# Fitting a minibinder to the loops of a MOSC domain

A site made mostly of loops poses an awkward chemical problem. On this bacterial MOSC domain-containing protein, glycines, prolines and serines lie among a few hydrophobic and charged side chains. A binder has to cover the available nonpolar surface while compensating any polar groups that it strips of water.

Target sequence: MSEQLVGKVLAIALRDADKTVMHEVADATAIENGGLVGDPPSSPDRGVTLLASGQWKLVTDQLGANLPWWTRRANVLVEADSLAHLIGRRVQIGNVELLVIAETKPCGLMDKLHNGLRAALAPDVRAGVYGRVVKAGSFRIGDAVTLV

Starting binder, 63 residues: MSEEELLSLAIAYFREALRRALNGDDGEDEPLTPAQRRKYIRESRRRIRELLAERRAVRRAAQ

Co-folded model of the target and the binder:
Amino acid sequence: MSEQLVGKVLAIALRDADKTVMHEVADATAIENGGLVGDPPSSPDRGVTLLASGQWKLVTDQLGANLPWWTRRANVLVEADSLAHLIGRRVQIGNVELLVIAETKPCGLMDKLHNGLRAALAPDVRAGVYGRVVKAGSFRIGDAVTLV
Amino acid sequence: MSEEELLSLAIAYFREALRRALNGDDGEDEPLTPAQRRKYIRESRRRIRELLAERRAVRRAAQ
Repeated sequence: MSEQLVGKVLAIALRDADKTVMHEVADATAIENGGLVGDPPSSPDRGVTLLASGQWKLVTDQLGANLPWWTRRANVLVEADSLAHLIGRRVQIGNVELLVIAETKPCGLMDKLHNGLRAALAPDVRAGVYGRVVKAGSFRIGDAVTLV
Repeated sequence: MSEEELLSLAIAYFREALRRALNGDDGEDEPLTPAQRRKYIRESRRRIRELLAERRAVRRAAQ
């Protein structure tokens, strides 16, 4: 099977008890049919969320704001222009495999974090994608993200 | 990381999911209804039992 490079892990974040902030980590462990160790548990299909750095740049440029990437409340920032083509596909990140399910559609919380953020995230799958962990394992900043 | 270690982390993960649901702290974005919470508790307990059984099997195979 040839693997196609999507990008690299630029950053990883886990949610805090305070829903307005996240904290960055250097590496993470993904639980099969779960999420990341240290992240609050979520439904199996939404175990890990990915955000494209190129799309986040477009969002912050449009808003004229210097927002940290985890304002989107995503787990993994991927060095890529877009992640839309991953939907329905398996991706490998370090030792982890995800089945990418759908766009992580932005909700009303985005506008509470920054006025206009929800609308800026709406086009072009800018809000990122989420996936089910189908193979557990670990990954870290710098790991390749590849289509399987 | 060994298969047993990953299973142990998974058990801890779902035990935390169960603990949060039992304490009414069961969602980040949307609170669960009481019916949804009961279902989530039941499913979490089931998943933990399955993972414990898998870990026992892995441990036996390593003997």

Every structure and binding outcome here comes from computation rather than experiment.

The binder lays helix 1 across target Ile31 and the loop running to Pro41, and an acidic loop leads on to helix 2. Each variant makes one substitution in the running best, which is initially the starting design.

## The target's Gly34 to Pro41 loop and its flanks

The first variant changes binder Tyr13 to Leu. In helix 1, the tyrosine rests against target Ile31, Gly34, Gly35 and Pro41 and hydrogen bonds to the backbone of Gly35 and Ser42. If this substitution is applied, predicted binding drops sharply. The binder can no longer be placed with confidence. Leucine is hydrophobic, but it probably cannot replace a flat ring tipped with a hydrogen-bonding group.

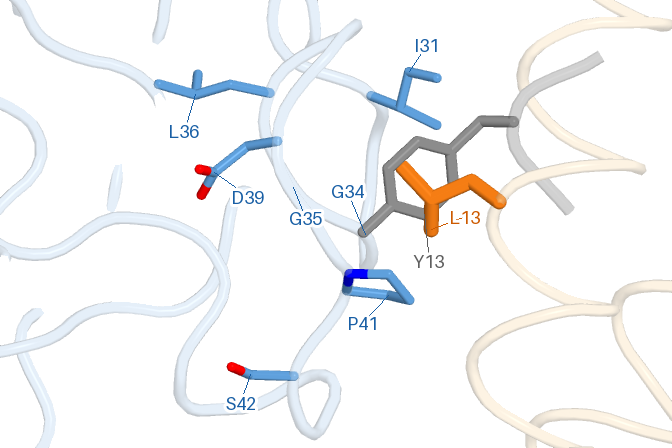
Binder Tyr13 to Leu near target Ile31, Gly35, Pro41 and Ser42, with the old side chain gray, the new one orange and target residues blue. The close-ups each come from a single predicted structure, whose polar contacts are dashed; a bond that most other predictions lack is treated as absent in the text.

In helix 2, binder Arg47 to Tyr replaces a side chain that only grazes target Glu32 and Asn33. Honestly, this variant looks like an improvement in the prediction, and it becomes the running best. The tyrosine lies against target Asn33 and hydrogen bonds to Arg132, while binder Glu30 gains contact with target Cys107. A neutral hydrogen-bonding ring plausibly suits the neighborhood of an arginine better than another positive charge does.

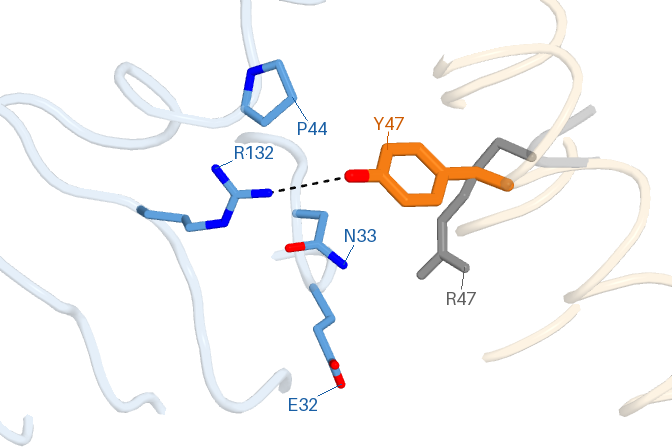
Binder Arg47 to Tyr beside target Glu32, Asn33, Pro44 and Arg132.

Binder Tyr47 to Asp puts a short acid in place of the ring touching target Asn33 and Arg132. Versus the running best, it is predicted to bind worse. Aspartate finds no lasting partner, and binder Glu30 leaves target Cys107. Its charge complements arginine, but it appears to lack the reach.

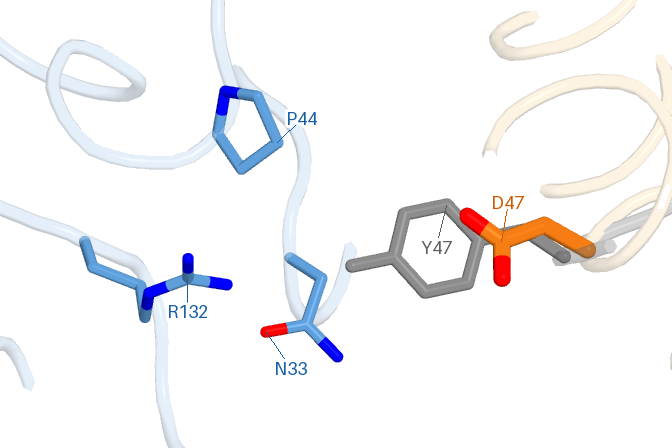
Binder Tyr47 to Asp with target Asn33, Pro44 and Arg132.

Back on helix 1, binder Glu16 to Tyr alters a residue leaning on target Pro41. With this substitution, the modelled complex stays about as strong as before, so Glu16 is retained. The ring touches the same proline, while binder Tyr13 loses its hydrogen bond to target Ser42. An aromatic group seems to offer no net advantage here.

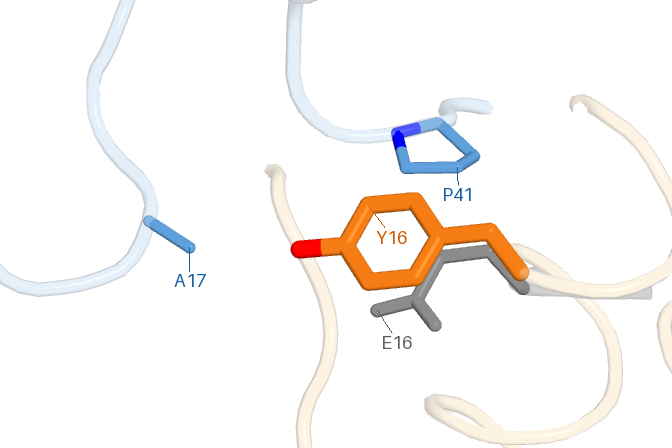
Binder Glu16 to Tyr near the target's Ala17 and Pro41.

One helical turn along, binder Arg20 also lies against target Pro41. If Arg20 to Val is applied, binding is expected to go down. Valine has no steady hold on the target. Binder Glu28 takes over from Asp29 in pairing with target Arg73, and binder Ala10 and Glu30 lose their contacts with target Ile31 and Cys107, respectively. Valine's shorter reach and modest helix propensity could both contribute.

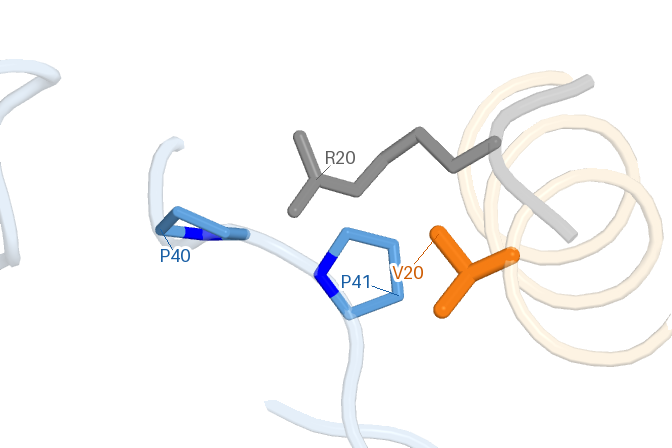
Binder Arg20 to Val next to target Pro40 and Pro41.

Binder Tyr47 to Leu exchanges the side chain that meets target Asn33 and Arg132 for pure hydrocarbon. In the model, this looks like a step backward. Leucine only brushes Asn33 and cannot hydrogen bond to Arg132. Taken with arginine and aspartate, it suggests that this position rewards tyrosine's combination of reach, flat surface and neutral polar tip.

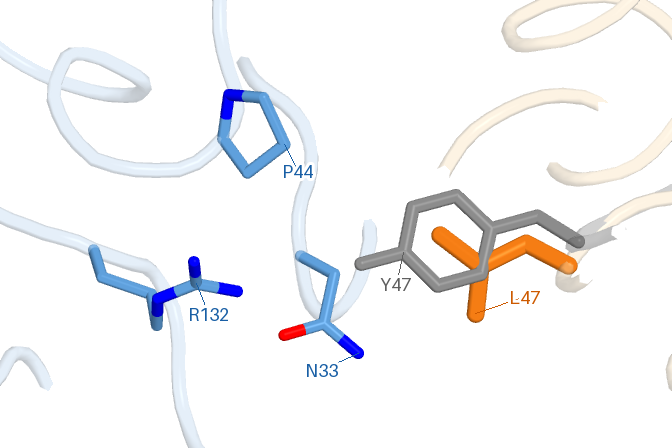
Binder Tyr47 to Leu alongside target Asn33, Pro44 and Arg132.

Binder Pro34 to Ala falls early in helix 2, where the proline has no persistent contact with the target. Compared with the running best, it is predicted to bind about equally well. Alanine likewise stays clear of the target, which probably explains the indifference, and Pro34 remains.

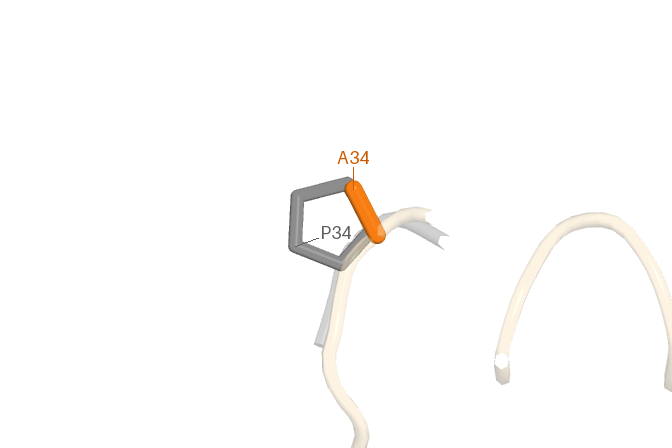
Binder Pro34 to Ala, with no target residue close enough to draw.

## Helix 1 and the binder's N terminus

Binder Tyr13 to Asn puts a small amide where the ring spans target Ile31, Gly34, Gly35 and Pro41 and bonds to the loop backbone. Owing to this substitution, the predicted complex weakens greatly. Asparagine touches target Ile31 and Pro40 and bonds to the Leu36 backbone. The binder shifts, taking its Glu16, Ala17 and Arg20 off target Pro41, and although binder Glu43 now pairs with target Arg132, binder Lys39 brings a like charge near that arginine. The amide apparently cannot hold the helix in its original position.

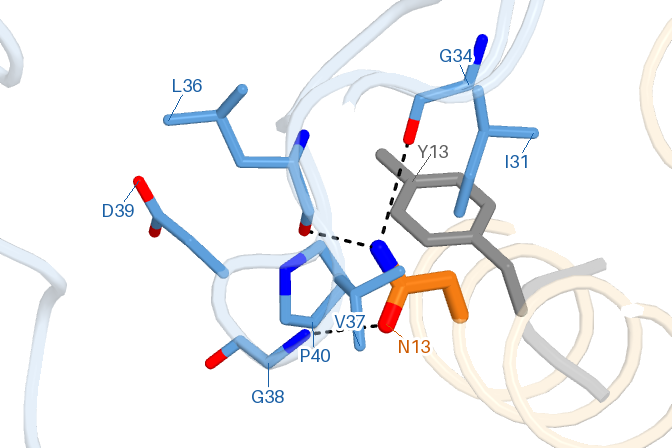
Binder Tyr13 to Asn among target Ile31, Gly34, Leu36 and Pro40.

Next door, binder Phe14 covers target Ile31, Asn33 and Gly34. If Phe14 to Pro is applied, computed binding falls steeply. Proline makes no stable contact, and the binder moves, with its Tyr13 trading backbone hydrogen bonds at target Gly35 and Ser42 for Leu36. Proline both removes the aromatic ring and lacks the backbone NH that a helix uses, so lost packing and helix distortion are both plausible causes.

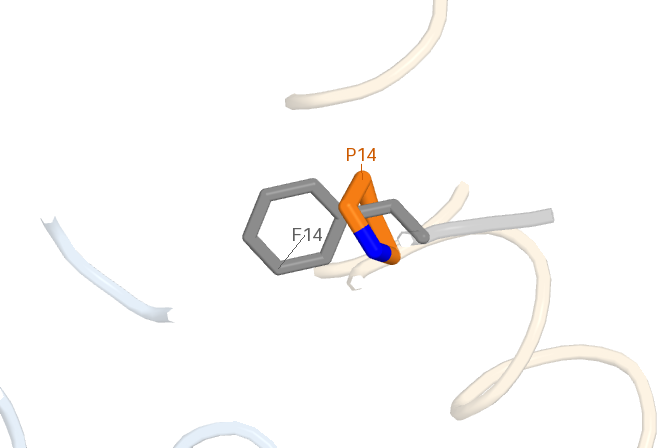
Binder Phe14 to Pro, with the old binder overlaid on the new pose and no target residue near enough to draw.

Binder Met1 to Tyr changes the terminal residue, which just skims target Thr29. Honestly, the prediction looks like a wash, and Met1 stays. Tyrosine settles more fully on Thr29, but binder Ala10 parts from target Ile31 and binder Asp29 loses its salt bridge to target Arg73. The gain and losses may cancel.

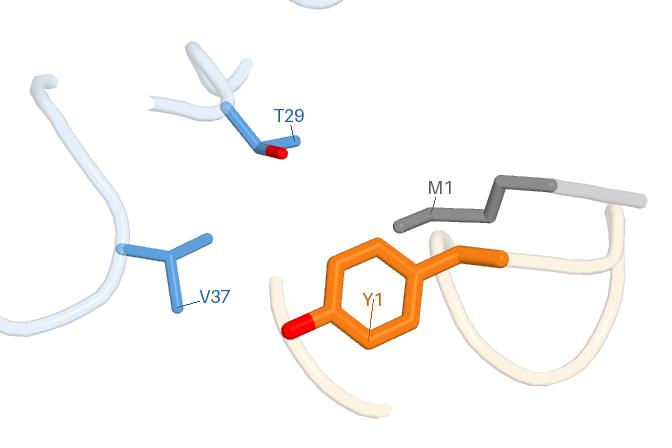
Binder Met1 to Tyr near target Thr29 and Val37.

Binder Tyr13 to Glu introduces a charge where the ring sits between target Ile31 and Pro41, bonded to Gly35 and Ser42. Versus the running best, it is predicted to bind far worse. Glutamate still touches Ile31 and finds the backbone of target Gly38, but the binder is displaced. New salt bridges, from binder Glu28 to target Arg73 and binder Lys39 to target Asp45, do not compensate. A carboxylate is costly to dehydrate and probably fills the ring's space poorly.

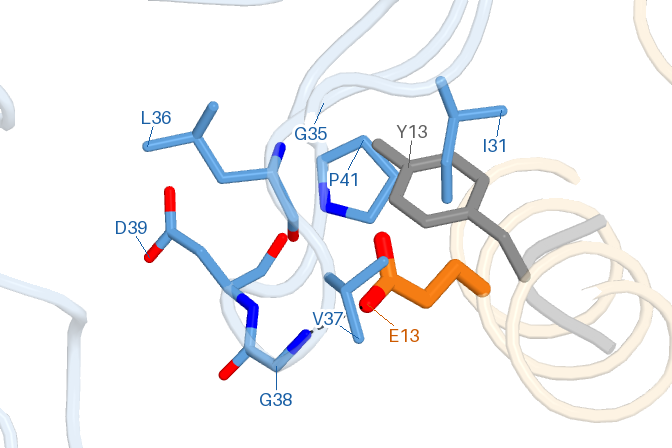
Binder Tyr13 to Glu amid target Ile31, Gly35, Gly38 and Pro41.

Binder Ala10 to Gly removes a helix 1 methyl group that presses on target Ile31. Owing to this substitution, the modelled complex strengthens, and Gly10 joins Tyr47 in the running best. Glycine hardly reaches Ile31, and binder Leu9 eases off target Val37, while binder Tyr40 gains contact with target Pro41. Glycine usually destabilizes helices, and the contacts do not clearly explain the gain, though the extra room may let the binder settle differently.

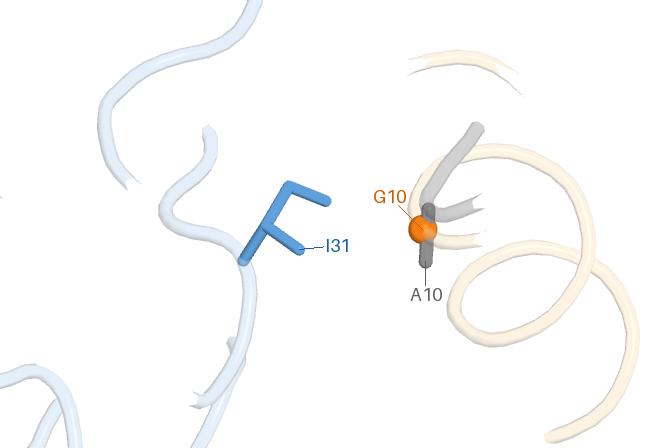
Binder Ala10 to Gly opposite target Ile31.

On this new background, binder Tyr13 to Ser keeps a hydroxyl but removes the ring lying on target Ile31, Gly34, Gly35 and Pro41. If it is applied, binding is expected to go down a long way. No reliable binding arrangement emerges. A hydroxyl so close to the helix presumably cannot reach the backbone groups that tyrosine engages.

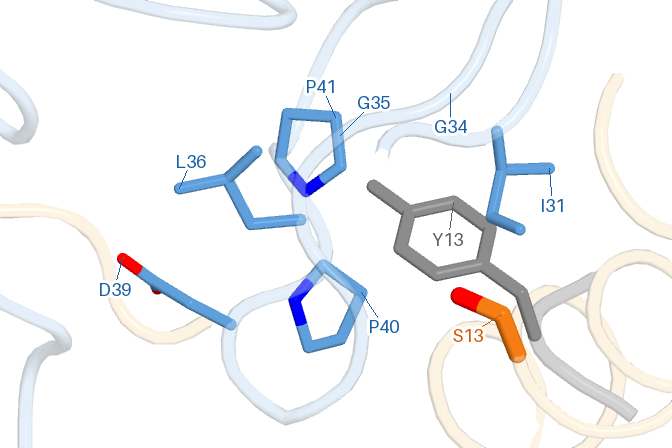
Binder Tyr13 to Ser with target Ile31, Gly34, Gly35 and Pro41.

Binder Tyr13 to Asn now comes with Gly10 present, again replacing the ring between target Ile31 and Pro41. Frankly, it looks like a large step backward in the model. Asparagine touches both residues and bonds to the backbone of target Gly35 and Leu36, but the binder shifts. Its Arg20 leaves target Pro41 and approaches the like charge of target Arg15, and its Glu28 releases target Lys19 and Ser42. Satisfying the shorter side chain seems to cost contacts elsewhere.

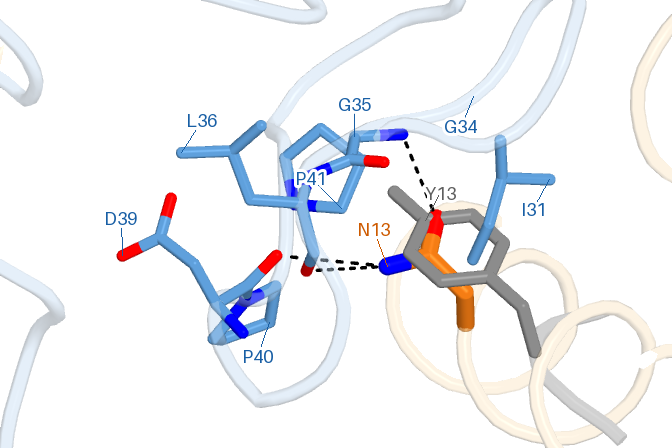
Binder Tyr13 to Asn beside target Ile31, Gly35, Leu36 and Pro41.

Binder Phe14 to Ser swaps the ring over target Ile31, Asn33 and Gly34 for a small polar group. Against the running best, its predicted binding is far worse. Serine keeps no regular contact, binder Glu28 loses target Lys19 and Ser42, and binder Tyr40 comes off target Pro41. Because serine retains the backbone NH, the missing ring is the likeliest explanation shared with the proline variant.

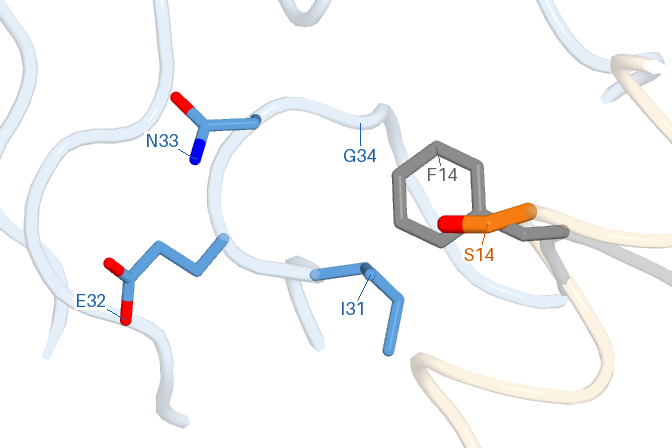
Binder Phe14 to Ser facing target Ile31, Glu32, Asn33 and Gly34.

## Helix 2, the acidic loop and the edge of helix 1

Binder Tyr40 to Arg alters a helix 2 residue that lies along target Pro41, Ser42 and Ser43 and bonds to the Ser42 backbone. Owing to this substitution, the complex is predicted to strengthen, and Arg40 is carried forward. Arginine rests on Ser42 and bonds to the Pro41 backbone. Binder Glu43 gains target Pro44, although binder Arg20 leaves target Pro41 and binder Glu28 leaves target Ser42 and Ser43. A flexible hydrogen bond donor may suit the loop's exposed carbonyls better than a rigid ring does here.

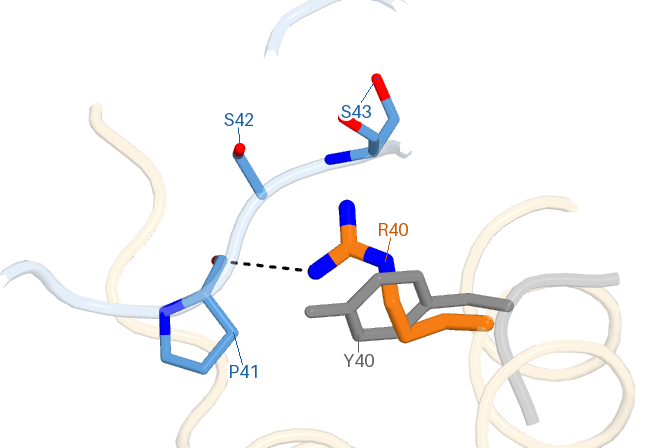
Binder Tyr40 to Arg along target Pro41, Ser42 and Ser43.

Binder Ala12 sits in helix 1 without a regular target partner. If Ala12 to Pro is applied, computed binding stays about flat, and alanine is kept. Proline does not engage the target either. That may explain the tolerance, but a proline within a helix remains a folding risk.

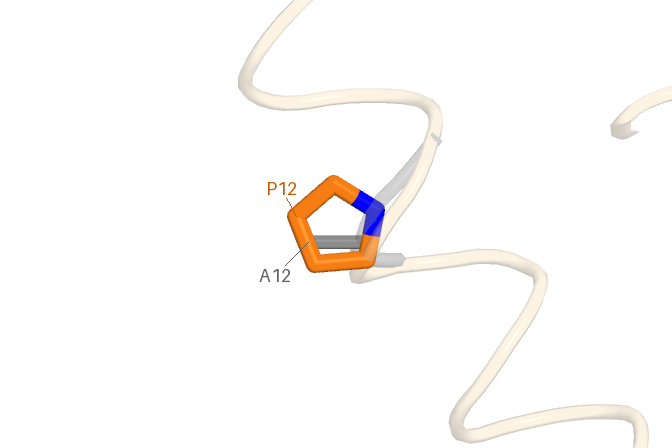
Binder Ala12 to Pro, with no target residue within drawing distance.

Binder Asp29 to Gly removes a loop side chain that touches target Arg73 and Leu109 and forms a salt bridge with that arginine. The aspartate's backbone also bonds to target Lys19. Honestly, the modelled variant looks like a step backward. Glycine holds none of these contacts, binder Glu28 loses target Lys19, and binder Glu30 loses target Cys107. Glu28 does pair with target Arg73, which suggests that Asp29 helps position the loop as well as supplying charge.

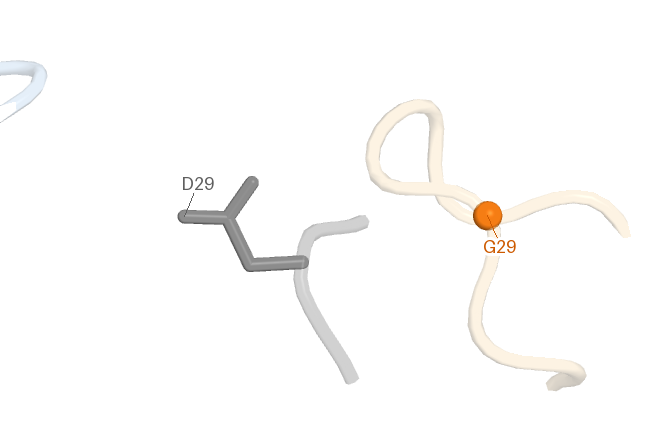
Binder Asp29 to Gly, with the old binder superimposed on the new pose and no target residue close enough to show.

Binder Leu9 to Tyr enlarges a helix 1 residue in light contact with target Thr29, Ile31 and Val37. Versus the running best, it is predicted to bind worse, so Leu9 stays. Tyrosine sits against target Val37, and binder Arg20 regains target Pro41. These added contacts do not explain the decline.

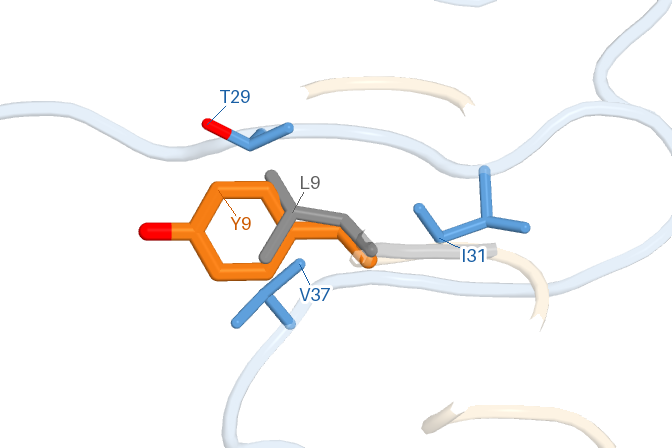
Binder Leu9 to Tyr near target Thr29, Ile31 and Val37.

## The interface as a whole

The best design combines Arg47 to Tyr, Ala10 to Gly and Tyr40 to Arg. It is predicted to bind far better than the start, and its interface is modelled with confidence.

Final binder: MSEEELLSLGIAYFREALRRALNGDDGEDEPLTPAQRRKRIRESRRYIRELLAERRAVRRAAQ

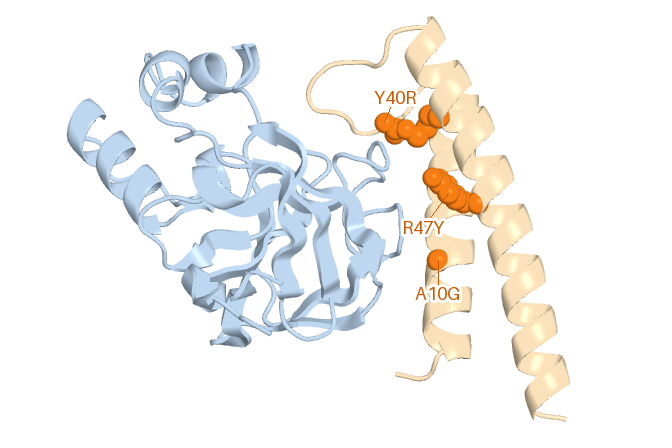
The final complex, with the target pale blue, the binder pale orange and side chains that differ from the start as orange spheres.

Above all, the predictions favor neighboring aromatic residues on binder helix 1. Tyr13 spans target Ile31 and Pro41 while bonding to the loop backbone, and binder Phe14 covers target Ile31, Asn33 and Gly34. Every replacement tried at either position carries a large predicted cost, though none is another aromatic. Nearby, glycine is favored over alanine at binder position 10.

Around that center, the models favor polar side chains that reach their partners. On the binder, these are Tyr47 for target Asn33 and Arg132, Arg40 for the target's Pro41 backbone, and Asp29 for target Arg73. Binder positions 1, 12, 16 and 34 are indifferent to the substitutions tried. The predictions argue against valine at binder position 20, glycine at 29, tyrosine at 9, shorter side chains at 47 and, most strongly, giving up the aromatic ring at 13 or 14.